Substitutions in a nanobody against a LysR substrate-binding domain protein

The surface covered by this binder is a mixed one: a greasy patch of isoleucines and aromatic rings, a polar edge of serines and an asparagine, and two glutamates that place negative charge near the patch. It belongs to a LysR substrate-binding domain-containing protein from Rhodobacterales, and the sequence used may be one domain of it. The binder is a nanobody, a single antibody domain that reaches its target mainly through three loops, CDR1, CDR2 and CDR3. The structures and the direction of every binding change came from computation, and no measurement has confirmed them.

Target sequence: MSVEKVIDISISSNFHEFIPSAILRLQYIFPNIKIEVTAEGLTAFGTLEADVPKFEREVIYQIYREKIFHETLPLRQSLYQMLAL

Starting nanobody: QVQLVESGGGLVQAGGSLRLSCAASGRTDSINTMGWFRQAPGKEREFVAAITVEDGSTYYADSVKGRFTISRDNAKNTVYLQMNSLKPEDTAVYYCAANNSIIVMKSVSYVDYWGQGTQVTVSS

Residues are numbered sequentially along each chain as shown, not by an antibody numbering scheme. In the starting model, CDR3 covered the greasy patch. The binder's I102 packed on the target's F15, I60, I63 and Y64 and paired backbone to backbone with S12, while I103 sat on I9 and I60. V104 paired with the backbone of S10 and packed on S10 and I11. At the charged positions, K106 formed a salt bridge with E40, and Y110 hydrogen-bonded to E56. CDR2 handled the polar edge, with E54 and D55 on S13 and N14, S57 on S13 and T52 on S12. N32 in CDR1 hydrogen-bonded to Y64. Each variant below was built on the running best and compared with it.

The first variant, I103->Y/K106->L, changed two CDR3 positions and behaved in the predictions as a compromised binder. I103 had packed on the target's I9 and I60, and K106 had paired with E40; neither replacement could be placed confidently. Leucine cannot form a salt bridge, which may have contributed, but the two substitutions were not separated. The start remained the running best.

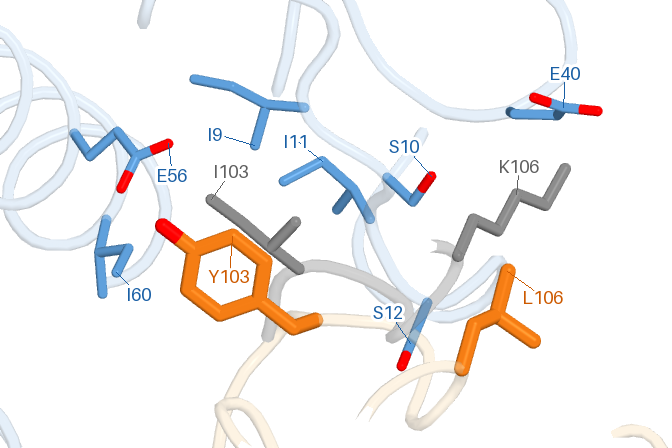
I103->Y and K106->L near the target's I9, I60 and E40, with the old side chains in gray, the new ones in orange and the target's residues in blue. Throughout, dashed lines are the polar contacts of just the one model drawn; only those that persist from model to model count as bonds in the text.

With S109->R introduced late in CDR3, the predicted affinity of the binder for the target rose. S109 had made no lasting contact, whereas R109 formed a salt bridge with the target's E56. A positive charge facing a glutamate is the likely reason. This variant became the running best.

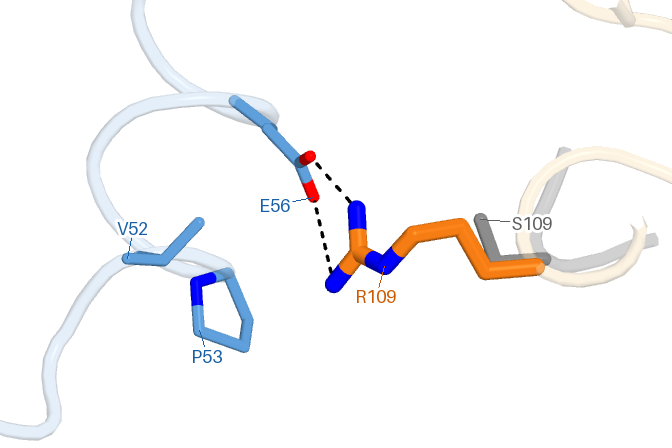
S109->R beside the target's V52, P53 and E56.

What I102->P did, basically, was leave predicted binding about as it was. P102 still packed on F15, I60, I63 and Y64 and kept the backbone pairing with S12, but lost a further hydrogen bond from its own backbone to S12. Elsewhere, the binder's N32 gained packing on F15 and a hydrogen bond to Y64, and the backbone of N100 also bonded to Y64. These gains may have offset the loss. The running best stood.

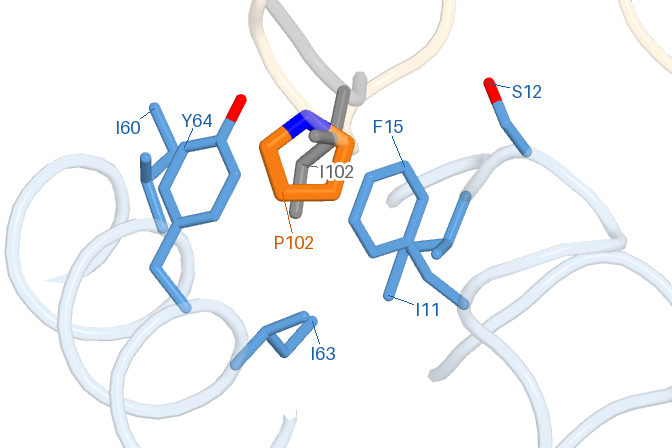
I102->P over the target's S12, F15, I60, I63 and Y64.

Variant D55->Y/S101->R behaved as a severely compromised binder in the model. D55, in CDR2, had hydrogen-bonded to S13 and to the backbone of N14, while S101, in CDR3, had only grazed I60. Neither new side chain settled into a trustworthy position. Tyrosine is far bulkier than aspartate and carries no charge, so it may have suited this polar edge poorly, though the arginine could equally be to blame. The pair was not carried forward.

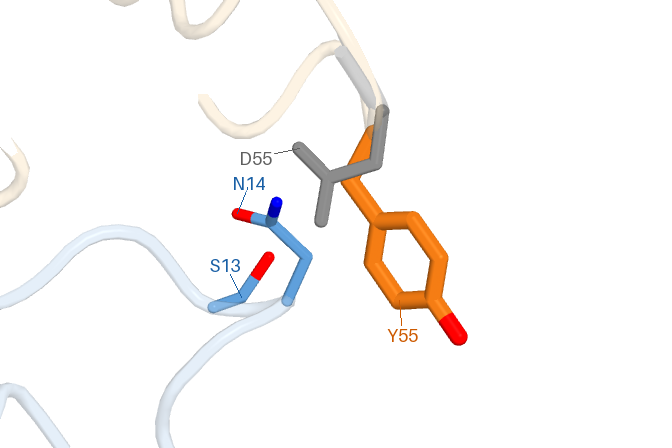
D55->Y at the target's S13 and N14.

With E54->N/I102->D introduced, the predicted affinity fell by a large margin. E54 had bonded to and packed on the target's N14, and I102 had filled the greasy patch around F15, I60, I63 and Y64. The model gave no reliable placement for either replacement. A charged aspartate is a poor match for such a patch, which probably hurt, although the asparagine's share is unknown. The running best was unchanged.

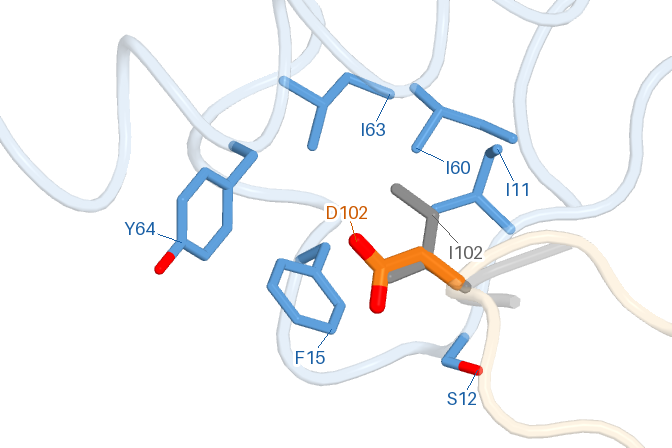
I102->D facing the target's I11, S12, F15, I60, I63 and Y64.

What S101->G did, basically, was reduce predicted binding. The serine had made only slight contact with the target's I60, and the glycine made none that lasted. So small a loss hardly explains the result; glycine's extra flexibility may have loosened CDR3. The serine stayed.

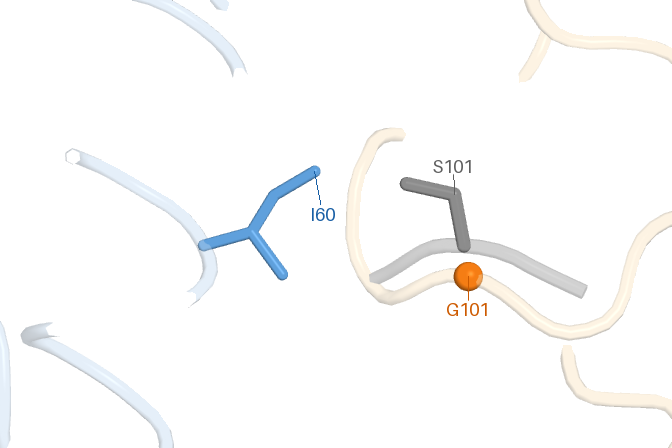
S101->G near the target's I60.

Variant I103->H behaved as a much poorer binder by prediction. The isoleucine had packed on the target's I9 and I60, and the histidine's position was left uncertain. A polar ring is likely a weak substitute for a greasy side chain between two isoleucines. The running best kept I103.

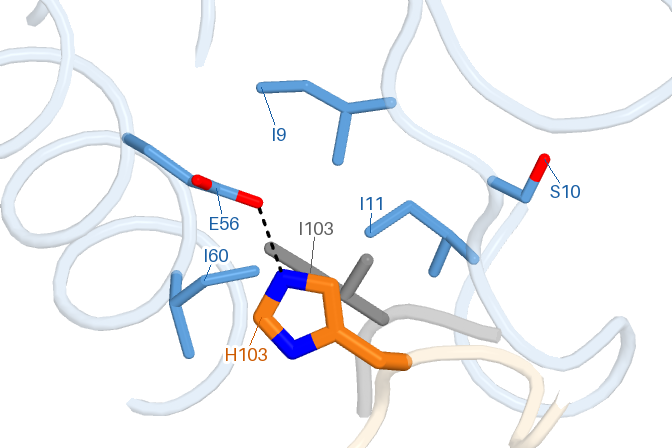
I103->H among the target's I9, S10, I11, E56 and I60.

With I103->V introduced, the predicted affinity fell, though not drastically. V103 still packed on I9 and I60, but the neighboring I102 lost its packing on Y64. Valine is slightly smaller than isoleucine, so it may have filled the space less completely. Again I103 was retained.

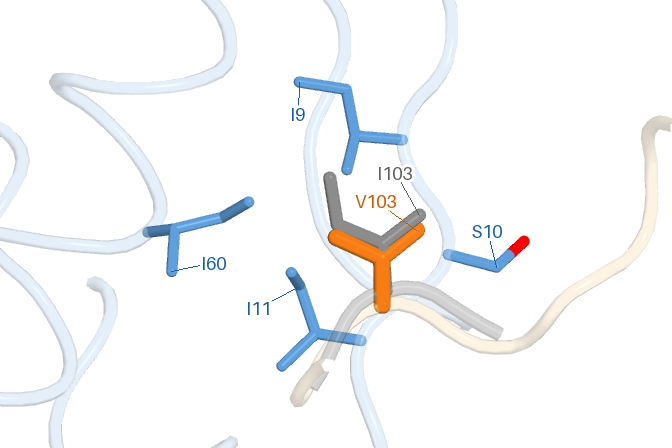
I103->V against the target's I9, S10, I11 and I60.

What V104->F did, basically, was reduce predicted binding sharply. V104 had paired with the backbone of the target's S10 and packed on S10 and I11; F104 had no dependable placement. The large ring was probably too bulky for a position held so close to the target's backbone. The substitution was dropped.

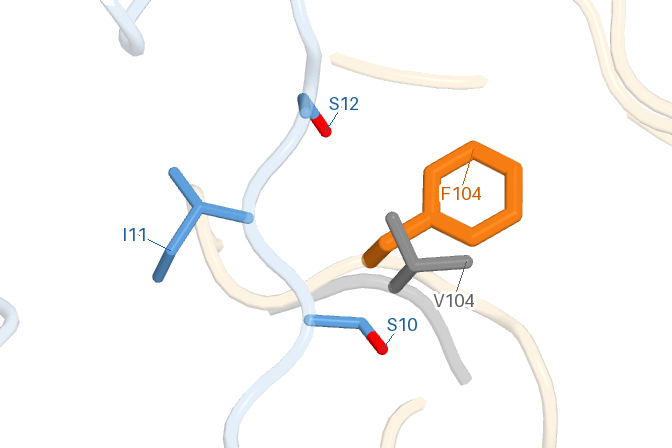
V104->F at the target's S10, I11 and S12.

Variant I103->R behaved as a badly compromised binder in the predictions. It replaced the side chain that packed on I9 and I60 with a long, charged one, which the model could not position with any certainty. Burying a charge against isoleucines is usually costly, and that may be what happened here. I103 remained in the running best.

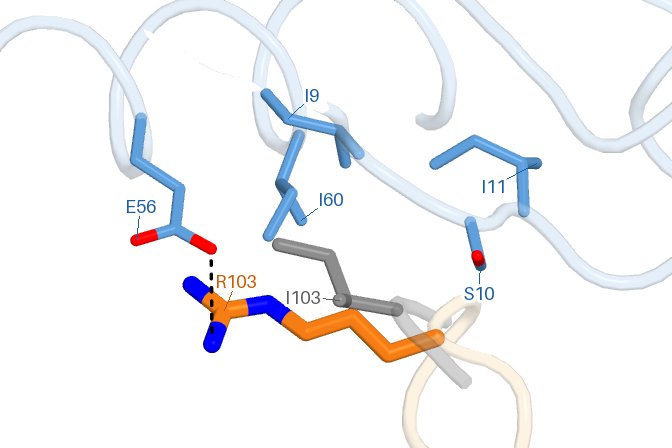
I103->R near the target's I9, S10, I11, E56 and I60.

With R109->L introduced, the predicted affinity dropped steeply. This substitution removed the arginine gained earlier, and with it the salt bridge to the target's E56; the leucine was not confidently placed. Leucine has no charge to offer the glutamate, which likely accounts for much of the fall. The running best kept R109.

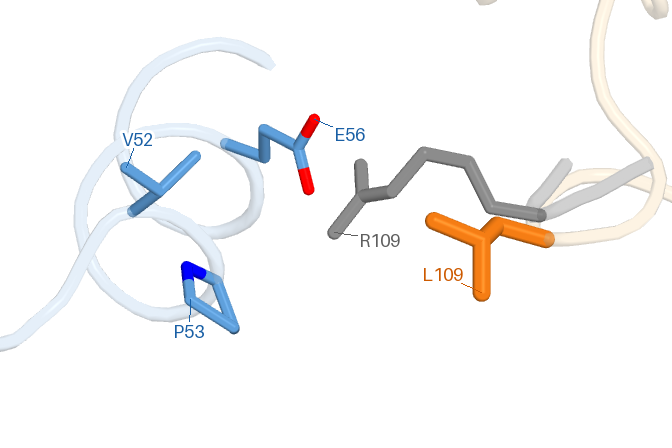
R109->L beside the target's V52, P53 and E56.

What Y110->H did, basically, was boost predicted binding. The tyrosine had both bonded to and packed on the target's E56; the histidine kept the hydrogen bond but not the packing. Meanwhile I103 began to pack on E56, and E54 lost its bond to N14. Histidine can carry a positive charge, which may suit a glutamate better than a neutral tyrosine does. This variant became the new running best.

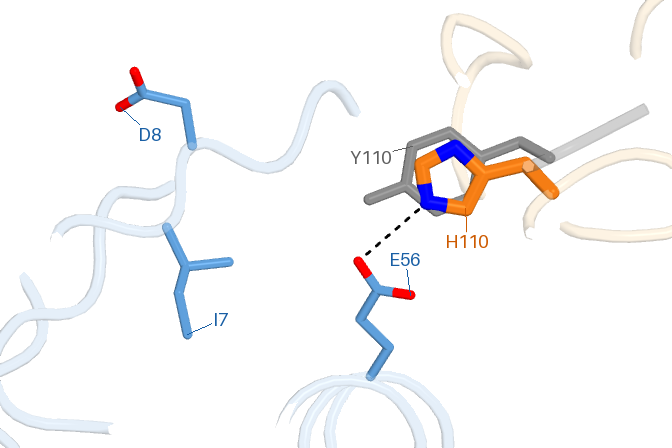
Y110->H near the target's I7, D8 and E56.

Variant V104->I/K106->H behaved as a compromised binder, again by prediction. I104 kept the backbone pairing with S10 and the packing on S10 and I11, and added S12. H106, however, lost the lysine's contacts with S10 and its salt bridge to E40, leaving only a faint touch on D8. The lost charge pairing may outweigh the extra packing, but the two changes were not tested apart. Neither was kept.

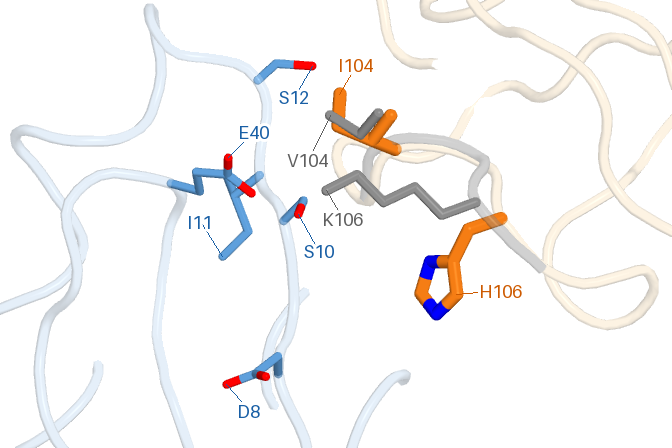
V104->I and K106->H around the target's D8, S10, I11, S12 and E40.

With N32->I/I102->L introduced, the predicted affinity held roughly steady. N32 no longer had a lasting contact in the running best, and I32 only brushed S12 and Y64. L102 kept the packing on F15, I60, I63 and Y64 and both hydrogen bonds to S12, and it also reached I11, while T52 gained packing on S12. Leucine and isoleucine are similar in size and greasiness, which fits the small effect. The running best stood.

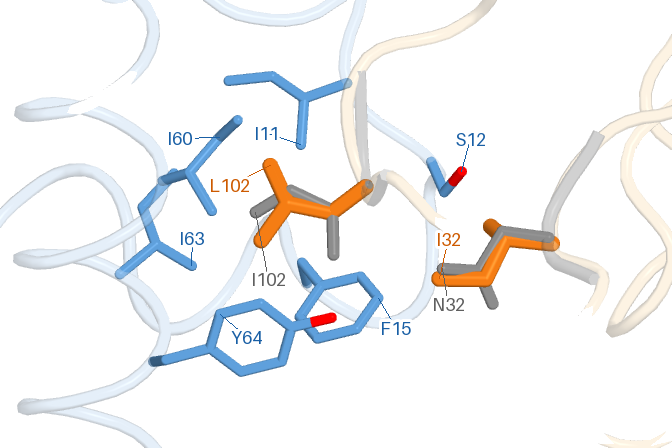
N32->I and I102->L near the target's I11, S12, F15, I60, I63 and Y64.

What D55->Q/R109->Y did, basically, was reduce predicted binding. Q55 gave up the aspartate's hydrogen bond to S13 for slight contact with S13 and N14, and Y109 lost both the packing on E56 and the salt bridge with it. Losing the arginine's charge is a plausible cause, but the glutamine may have contributed. Both original residues stayed.

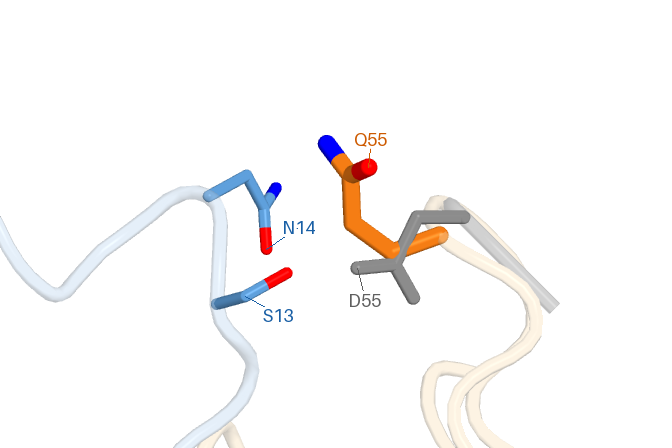
D55->Q at the target's S13 and N14.

Variant D55->H/K106->T behaved as a weaker binder in the model. H55 lost the bond to S13 and merely skimmed S13 and N14, while T106 lost every contact K106 had made with S10 and E40. E54 regained a bond to N14 and Y59 formed one to E40, evidently not enough to compensate. Threonine cannot replace lysine's charge, though the histidine's effect was not isolated. The running best was unchanged.

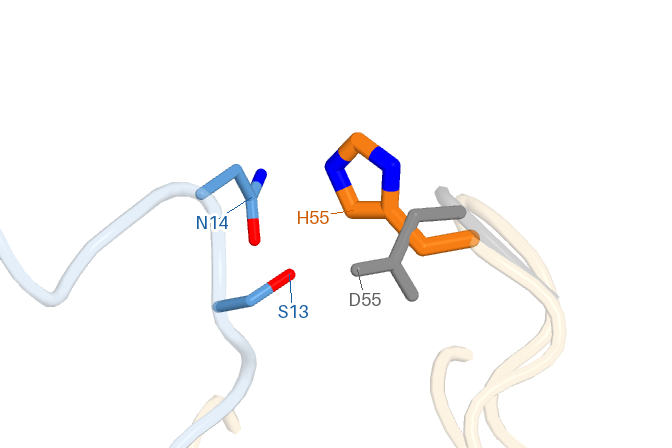
D55->H at the target's S13 and N14.

With E54->F/V111->A introduced, the predicted affinity rose. F54 packed on the target's N14, as E54 had, and position 111 made no lasting contact before or after. Two contacts were even lost: the hydrogen bond from I102's backbone to S12, and K106's packing on S10. The contacts therefore do not explain the gain; the phenylalanine's broader surface may have helped, but the pair was never split. Both substitutions were carried forward.

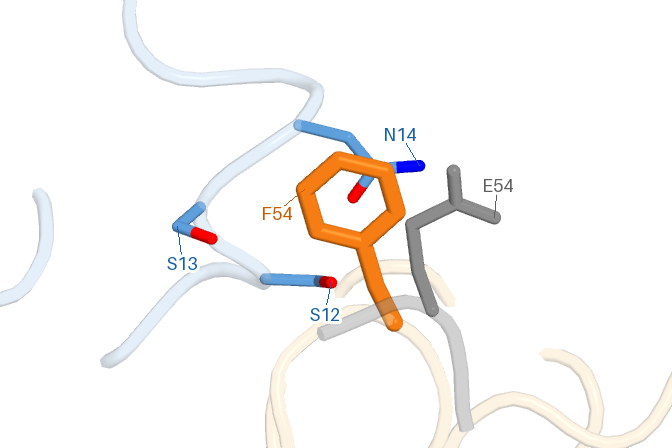
E54->F near the target's S12, S13 and N14.

What I102->L did, basically, was leave predicted binding about as it was. Leucine kept the backbone pairing with S12 and the packing on F15, I60, I63 and Y64, and added I11, while Y59 lost its packing on E40. One greasy side chain had replaced another of the same size, so a small effect is unsurprising. I102 was retained.

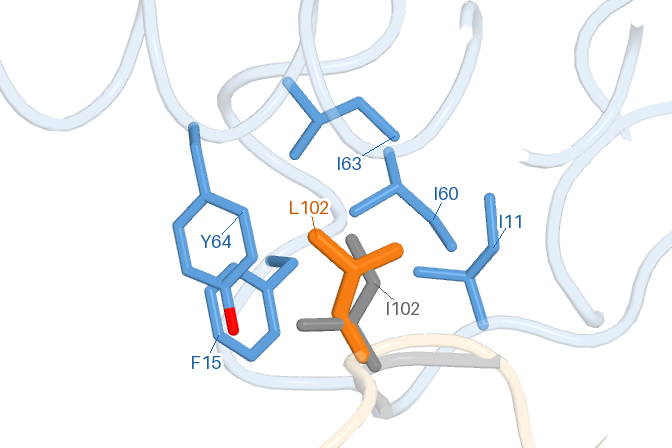
I102->L over the target's I11, F15, I60, I63 and Y64.

The overall best was therefore the variant carrying S109->R, Y110->H and E54->F/V111->A together. It was predicted to bind far better than the start, although its modelled interface deserves only moderate confidence.

Final nanobody: QVQLVESGGGLVQAGGSLRLSCAASGRTDSINTMGWFRQAPGKEREFVAAITVFDGSTYYADSVKGRFTISRDNAKNTVYLQMNSLKPEDTAVYYCAANNSIIVMKSVRHADYWGQGTQVTVSS

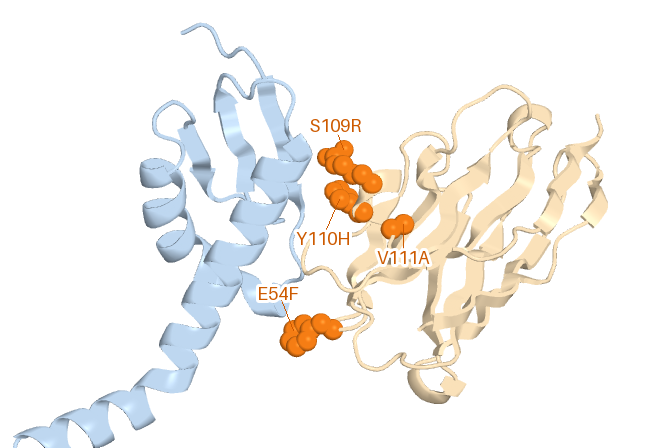
The whole final complex, with the target in pale blue, the binder in pale orange and the side chains that differ from the start as orange spheres.

Taken together, the predictions favor a binder whose CDR3 lays a greasy core on this target and surrounds it with well-placed charge. Position 102 needs a greasy side chain over F15, I60, I63 and Y64; isoleucine, leucine and proline came out about equal, while aspartate appeared only in a pair that did far worse. Position 103 is stricter. Isoleucine was favored there, even valine cost something, and histidine and arginine cost much more. Position 104 wants a modest greasy side chain beside S10 and I11, and phenylalanine should be avoided.

The target's glutamates call for positive charge. Arginine at 109 suited E56, and losing it to leucine was costly; histidine at 110 was favored over tyrosine beside the same residue. Lysine at 106 pairs with E40, and every variant without it did worse, though always alongside another substitution. On the polar edge, aspartate at 55 is best kept for its bond to S13, with the same caution, since each replacement came in a pair. Phenylalanine at 54 is promising but unproven on its own, because it arrived with alanine at 111. Finally, serine at 101 is worth leaving alone: it touches little, yet glycine there was predicted to weaken binding.